The target is a glyoxalase/bleomycin resistance protein/dioxygenase from Cyanophyceae.

Target sequence: MWLKAIDHIQVTSTPDLETAMLFFYGQALGLAEIPKPASLSAVGAWYQLGNTQVHIATETEIHNAQSRRHIAFEVENLETFRQHLQNLKVEIIPDRQPLANCDRFYLRDPAGNRIEILELKTDIRST

Starting nanobody, numbered sequentially along the chain: DVQLQASGGGSVQAGGSLRLSCVASQNIDDLIGLGWYRQVPGSQRERVALIDKDRSAYAGSVEGRFTISRDNAKNSIYLQMNNLKPEDSAVYYCRASDTGNYWGQGTQVTVSS

Predicted structure:
């Protein structure tokens, strides 16, 4: 196999939303920030999630809010995480097309990037 | 161009406090990307805190110890640094943006153990 893994995912924001984006990924989602290489701009941030990184970058023009492009994050307990997000006033977008192997909902980050949050169903995986 | 003047650095013992100030040459309501970064010689510049009109975001290493604030009437942002540690020693730079990034000249913070 040629490909080994997803090394990182990048989402973009306009510069005016940078603070809201960093709060969202670093505090609301609780991702651990890691240093960026010295050769790169200090703007934005890099976060670590397991063996994959999430990169927040800025650009002058975005079209995120109208797109179905998204990242999907797996969580251990969907309902506990839902409550955490609701306490932070993050809008929860319900799943309208349920799947047999997981429960899920969707979010939009401050720059409009679509995010899927899912929990795998344990009984299905045991078969 | 936007000029930024940072001040308030100095030497303190571990556990001490300092307050940094940054004055912008134009109305900070017209600027975005307001915040503080720091750099130790030989290392990359790292984000410390950002502030916009609605909220602040902090690096994990300073959360709970540092507070960023703004005063629109004085065209200023501030960084209140409490419970300082030797690893907080760095040159601190303020940043602002409109279409490009503007940086202050920096102010040295030195924390002795």
């Amino acid at each position: 196999m040629w490909l080994k893994a997803i090394d990182h995912i990048q989402v973009t924001s306009t510069p005016d939303l940078e603070t809201a984006m960093l709060f969202f990924y670093g505090q609301a989602l609780g991702l651990a920030e890691i240093p960026k290489p010295a050769s790169l701009s200090a703007v934005g941030a890099w976060y670590q999630l397991g063996n994959t990184q999430v990169h927040i970058a800025t650009e002058t023009e975005i079209h995120n809010a109208q797109s179905r492009r998204h990242i999907a994050f797996e969580v251990e307990n969907l309902e506990t995480f839902r409550q955490h997000l609701q306490n932070l006033k993050v809008e929860i977008i319900p799943d309208r097309q349920p799947l047999a192997n997981c429960d899920r909902f969707y979010l939009r980050d401050p720059a409009g990037n679509r995010i899927e949050i899912l929990e795998l169903k344990t009984d299905i995986r045991s078969t | 161009d936007v000029q930024l003047q940072a001040s308030g650095g100095g030497s303190v013992q571990a556990g001490g406090s300092l307050r940094l100030s940054c004055v912008a040459s134009q109305n900070i309501d017209d600027l975005i990307g307001l915040g503080w970064y720091r750099q130790v010689p030989g290392s990359q510049r790292e984000r410390v805190a950002l502030i916009d009109k609605d909220r602040s975001a902090y690096a994990g290493s300073v959360e709970g110890r540092f507070t960023i604030s703004r005063d629109n009437a004085k065209n200023s942002i501030y960084l209140q640094m409490n419970n300082l540690k030797p690893e907080d020693s760095a040159v601190y730079y303020c940043r602002a943006s409109d279409t490009g990034n503007y940086w202050g000249q920096g102010t040295q913070v030195t924390v002795s153990s």

All structures and effects on binding described here come from computational prediction, not measurement.

## Variant 1: A57->Q

A57->Q probably impairs binding. In the starting nanobody, this CDR2 alanine rests against the target's helical residues L22 and F23. With glutamine there is no reliable docking, which suggests that a longer, polar side chain fits poorly against this hydrophobic patch. A57 stays.

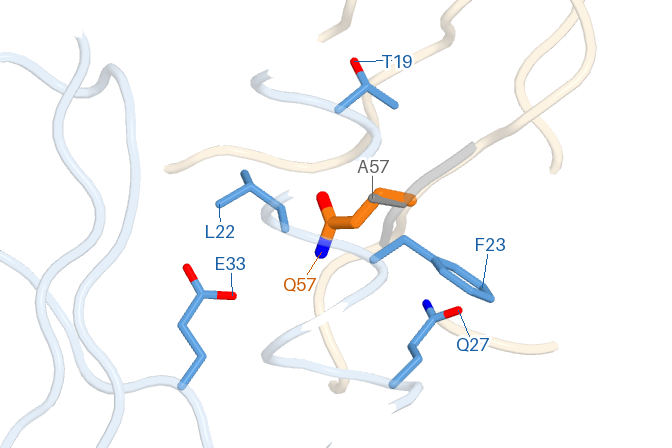
A57->Q near target L22, F23 and Q27, with the old side chain in gray, the new in orange and target residues in blue. These views use one predicted model apiece and draw its polar contacts as dashes; only those that persist from model to model count as bonds in the text.

## Variant 2: R95->W

Relative to the parent sequence, R95->W makes the predicted interaction much weaker. R95, in CDR3, forms a salt bridge with target E18. Tryptophan is bulky and uncharged, so it cannot replace that pairing, and the variant finds no dependable binding position. The substitution is dropped.

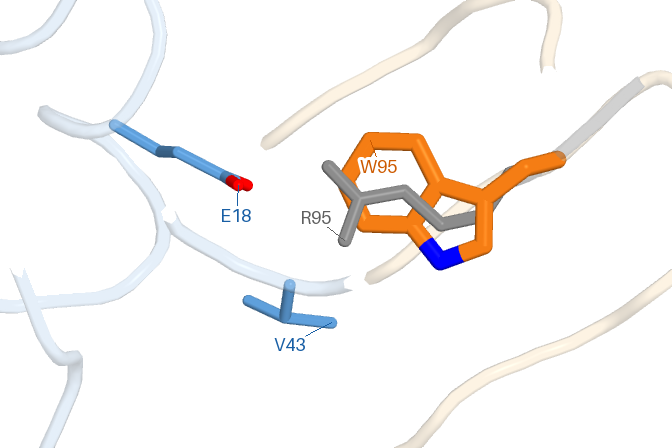
R95->W beside target E18 and V43.

## Variant 3: I51->Q + N101->V

Once I51->Q + N101->V is in the sequence, expected affinity is lower. In CDR3, valine packs against target V43, which asparagine only grazed. In CDR2, Q51 brushes target T19 and F23, where isoleucine brushed only T19.

The nanobody shifts: its L50 and D52 gain contact with target F23, but I32 leaves target P15, L50 leaves target E18, and Y37 loses a hydrogen bond to the target's A42 backbone. The two effects cannot be separated here, and neither substitution is kept.

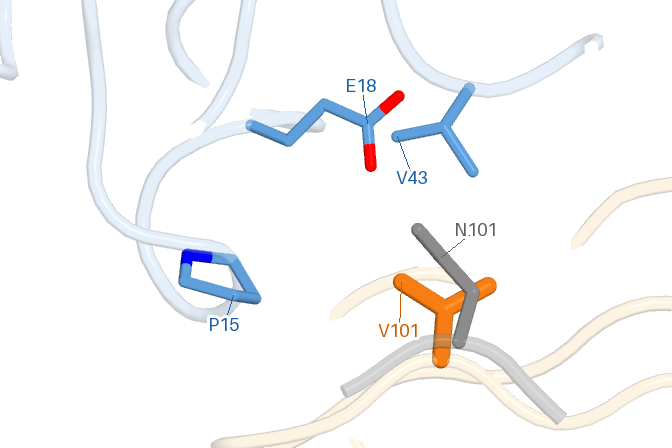
N101->V with target P15, E18 and V43.

## Variant 4: A59->L

The A59->L substitution boosts predicted affinity. Both alanine and leucine at this CDR2 position lie just within reach of target E33, and binder Y37 loses its hydrogen bond to the target's A42 backbone. These contacts do not explain the gain. This variant becomes the parent sequence.

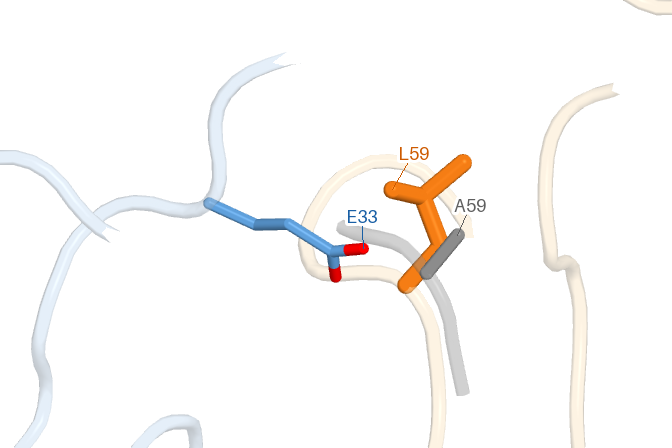
A59->L beside target E33.

## Variant 5: D98->N

D98->N probably weakens binding. It removes a negative charge from CDR3, but neither side chain makes lasting contact with the target. Binder Y37 regains its hydrogen bond and R95 picks up target V43, so the contacts leave the decline unexplained. D98 is retained.

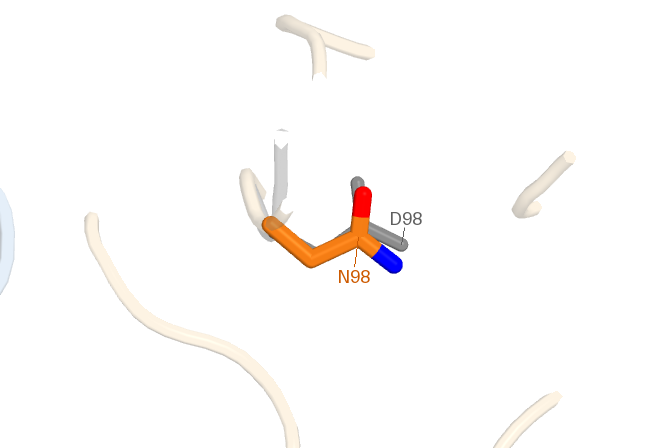
D98->N, with no target residue near enough to be drawn.

## Variant 6: I51->Q

Compared with the parent sequence, I51->Q alone makes the modelled interaction weaker. Glutamine again skims target T19 and F23, and the nanobody again moves. Binder L50 trades target E18 for L22 and F23, while I32 loses target P15 and R47 loses target L22.

Since I51 hardly meets the target, its hydrophobic side chain may serve to support CDR2. This substitution could also account for the decline in variant 3. It is discarded.

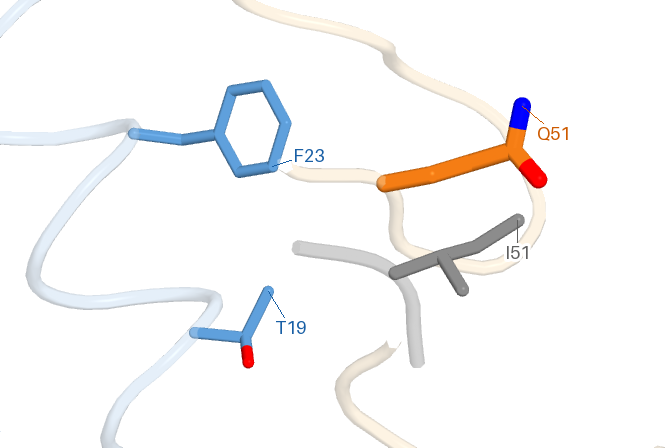
I51->Q near target T19 and F23.

## Variant 7: L50->M + Y58->S

With L50->M + Y58->S in place, affinity is predicted to be higher. In CDR2, L50 lay against target E18 and T19, whereas the flexible methionine meets the more hydrophobic L22 and F23. Y58 made a backbone hydrogen bond to target Q27, and serine makes no persistent contact.

In the framework, Q44 gains target P35 and R47 hydrogen-bonds to the target's G44 backbone, although binder I32, Y37 and A57 each lose a contact. Neither substitution can be credited alone, and both enter the parent sequence.

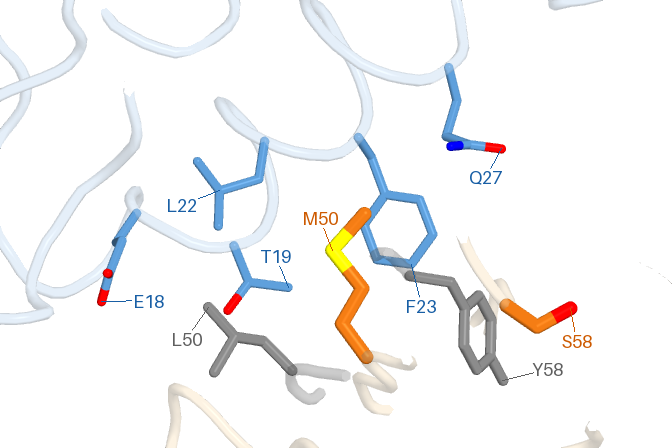
L50->M + Y58->S with target E18, T19, L22, F23 and Q27.

## Variant 8: S56->P + R95->I

The S56->P + R95->I pair severely compromises predicted affinity. S56, in CDR2, only grazes target F23, but proline could constrain the loop's backbone. Isoleucine at 95 cannot form the salt bridge to target E18. No convincing complex emerges, as in variant 2, though the proline may share responsibility. Both are dropped.

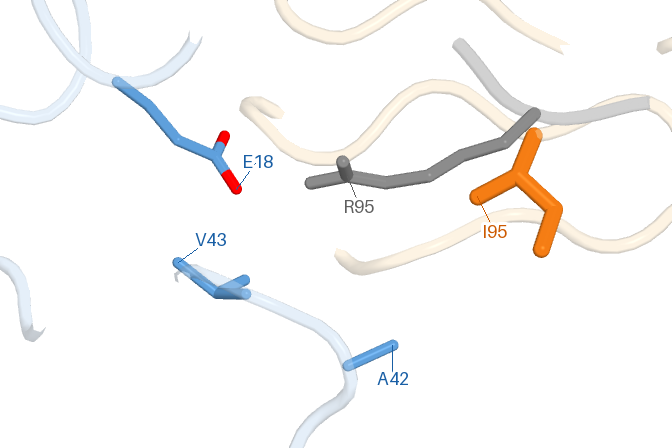
R95->I near target E18, A42 and V43.

## Variant 9: I51->S + R55->W

I51->S + R55->W probably impairs binding greatly. Serine replaces a hydrophobic residue at the margin of target T19, and tryptophan replaces a CDR2 arginine that lies against target F23. The nanobody no longer docks reliably, and either change could be the cause. The parent sequence stands.

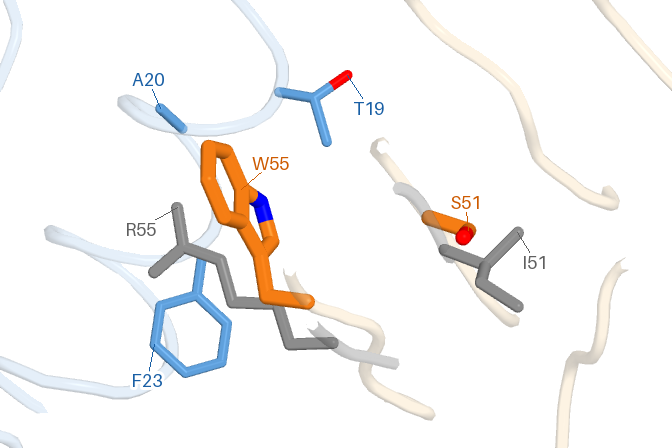
I51->S + R55->W with target T19, A20 and F23.

## Variant 10: S97->L

Relative to the parent sequence, S97->L leaves the predicted interaction about as strong. Serine at this CDR3 position has no consistent partner, while leucine reaches target E18 and V43. There is apparently room for a larger side chain, but the added contact brings no clear benefit. It is not adopted here.

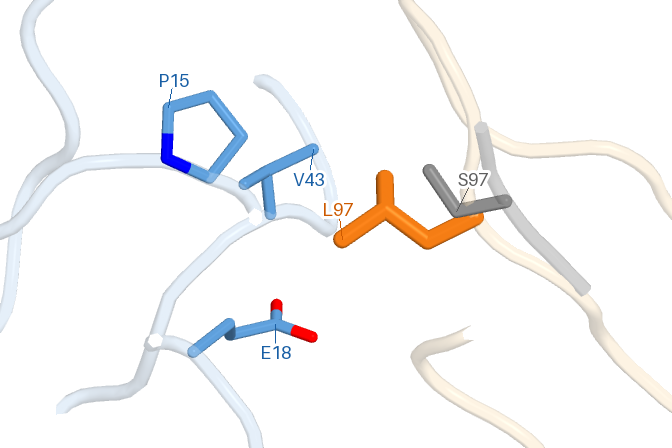
S97->L near target P15, E18 and V43.

## Variant 11: S56->W + R95->A

Once S56->W + R95->A is introduced, computed affinity is far lower. Tryptophan adds bulk at the edge of target F23, alanine removes the charge that pairs with target E18, and the binding position becomes uncertain. Aromatic, branched and small replacements of R95 have now all accompanied large losses, pointing to the salt bridge, although the effect of W56 is unresolved. Neither is kept.

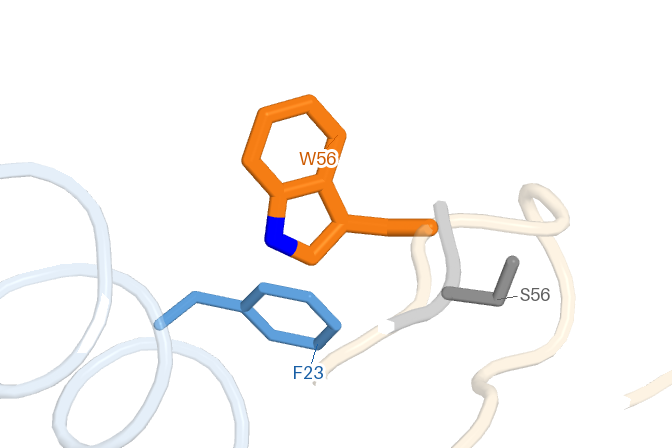
S56->W beside target F23.

## Variant 12: M50->L + R55->G

The M50->L + R55->G combination sharply reduces predicted affinity. Binder M50 covers target L22 and F23, and R55 also leans on F23. The variant has no well-defined docking. Leucine at 50 was compatible with the earlier complexes, so suspicion falls on glycine, which removes a side chain and may loosen CDR2. Both are set aside.

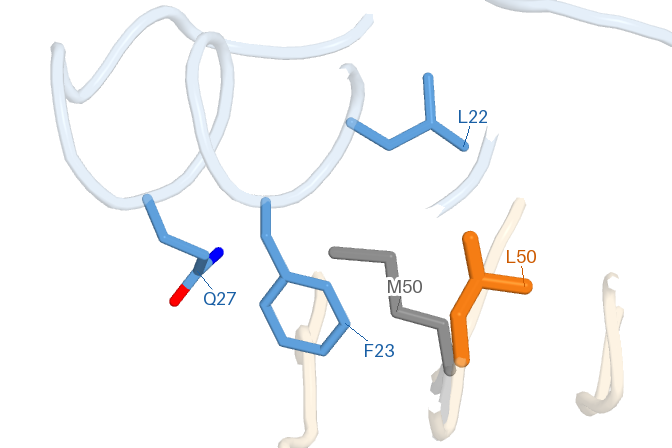
M50->L with target L22, F23 and Q27.

## Variant 13: R55->W

R55->W alone probably does great harm to binding. The arginine's contact with target F23 gives way to a complex that cannot be placed with confidence. A rigid indole may not fit where a long, flexible, charged side chain does. This substitution would suffice to explain variant 9, leaving I51->S unjudged. R55 stays.

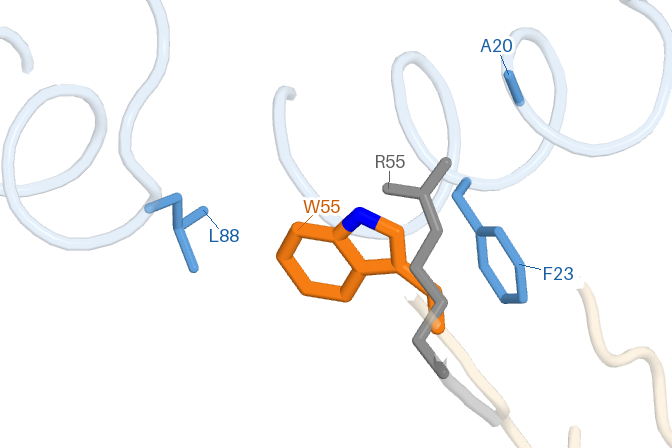
R55->W near target A20, F23 and L88.

## Variant 14: D52->V + R55->L

Against the parent sequence, D52->V + R55->L makes the modelled interaction much weaker. In CDR2, valine extends the aspartate's contact with target T19 to A20 and F23, and leucine still meets F23. The nanobody shifts, however, and framework residues Q44 and W103 lose target P37 and A42, respectively.

More hydrophobic contact with the helix is therefore not enough. The two lost charges may help position CDR2, but their roles are not separated. The pair is dropped.

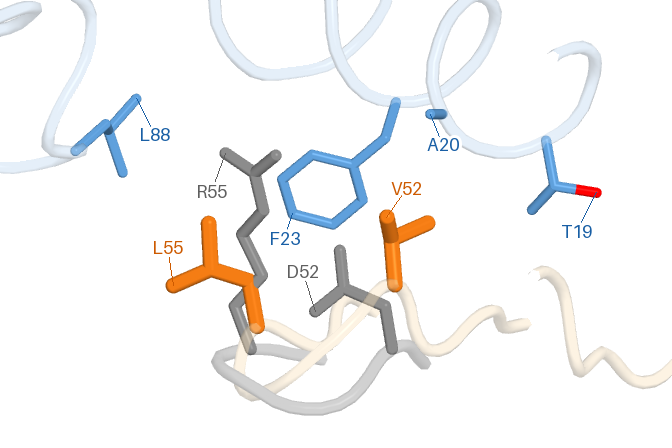
D52->V + R55->L with target T19, A20, F23 and L88.

## Variant 15: I51->L

With I51->L in the sequence, expected affinity is essentially unchanged. Leucine brushes target F23 as well as T19, and binder D52 gains contact with F23. That leucine is tolerated where glutamine was not fits a hydrophobic supporting role for this position. The parent sequence keeps I51.

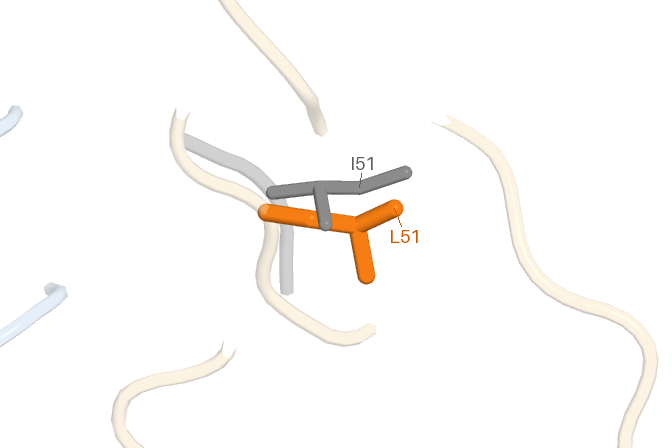
I51->L, with no target residue close enough to be shown.

## Variant 16: M50->L + S97->L

The M50->L + S97->L pair raises predicted affinity. Leucine at 50 keeps methionine's contacts with target L22 and F23 and adds T19, while L97 rests against target E18, where serine had no stable partner. Binder Q44 gives up target P35 but gains A42 and a hydrogen bond to the L40 backbone, and binder D52 meets target F23.

S97->L alone made little difference, so the return to leucine at 50 appears to help, at least alongside L97. It also suggests that methionine was not essential to the gain in variant 7. Both substitutions join the parent sequence.

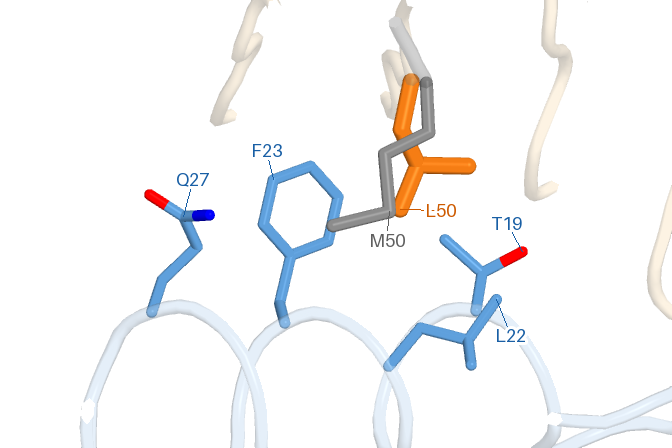
M50->L with target T19, L22, F23 and Q27.

## Variant 17: D52->N + N101->S

D52->N + N101->S probably weakens binding substantially. In the parent sequence, D52 lies against target F23 and N101 against target V43. One substitution removes a charge while preserving shape, and the other shortens a polar side chain. No reliable complex results, and the loss cannot be assigned to either alone. Neither is carried forward.

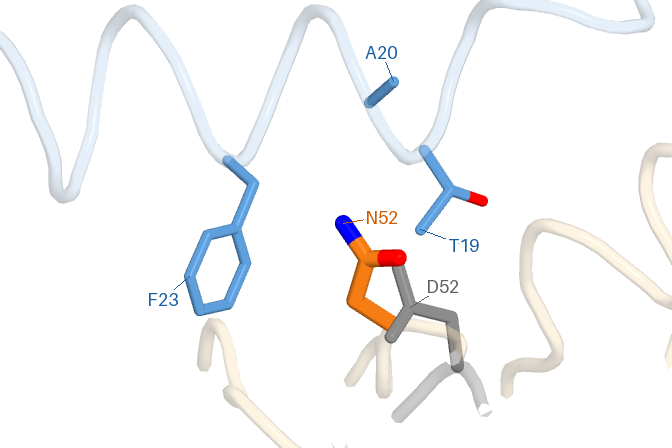
D52->N near target T19, A20 and F23.

## What the predictions favor

The best design is variant 16, which differs from the start by Y58->S + A59->L + S97->L and is predicted to bind far better, with a confidently modelled interface.

Its sequence: DVQLQASGGGSVQAGGSLRLSCVASQNIDDLIGLGWYRQVPGSQRERVALIDKDRSASLGSVEGRFTISRDNAKNSIYLQMNNLKPEDSAVYYCRALDTGNYWGQGTQVTVSS

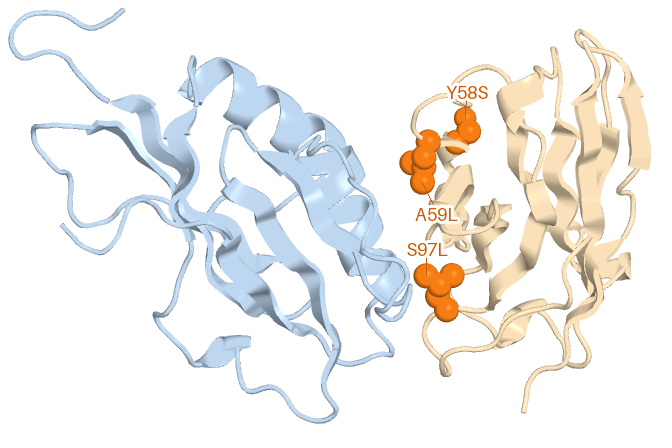
The whole complex, with the target in pale blue, the nanobody in pale orange and side chains that differ from the start as orange spheres.

The predictions favor a binder that covers the target's helical T19, L22 and F23 and pairs a positive charge with E18. Arginine at binder position 95 supplies that charge. Leucine at 50 spans the helical patch, with D52 and R55 against target F23 and a small alanine at 57 beside target Q27. Position 51 suits an aliphatic side chain. S58, L59 and L97 belong to the favored combination, though only L59 shows a predicted gain on its own.

CDR3 adds further contacts in this complex. L97 rests on target E18 and N101 on target V43. D98, without a steady partner earlier, hydrogen-bonds to target T19 and the E18 backbone despite lying near E18's like charge.

The framework holds the target's loops, although no substitution tests these contacts. Binder R47 forms a salt bridge with target E33 and a hydrogen bond to the G44 backbone, Q44 hydrogen-bonds to the target's P37 and L40 backbone, and W103 lies against target A42.

The predictions argue most strongly against replacing R95 or R55. They also disfavor glutamine at 51 or 57, asparagine at 98 and, on the evidence of paired substitutions only, loss of the aspartate at 52. Extra hydrophobic contact does not by itself improve predicted binding.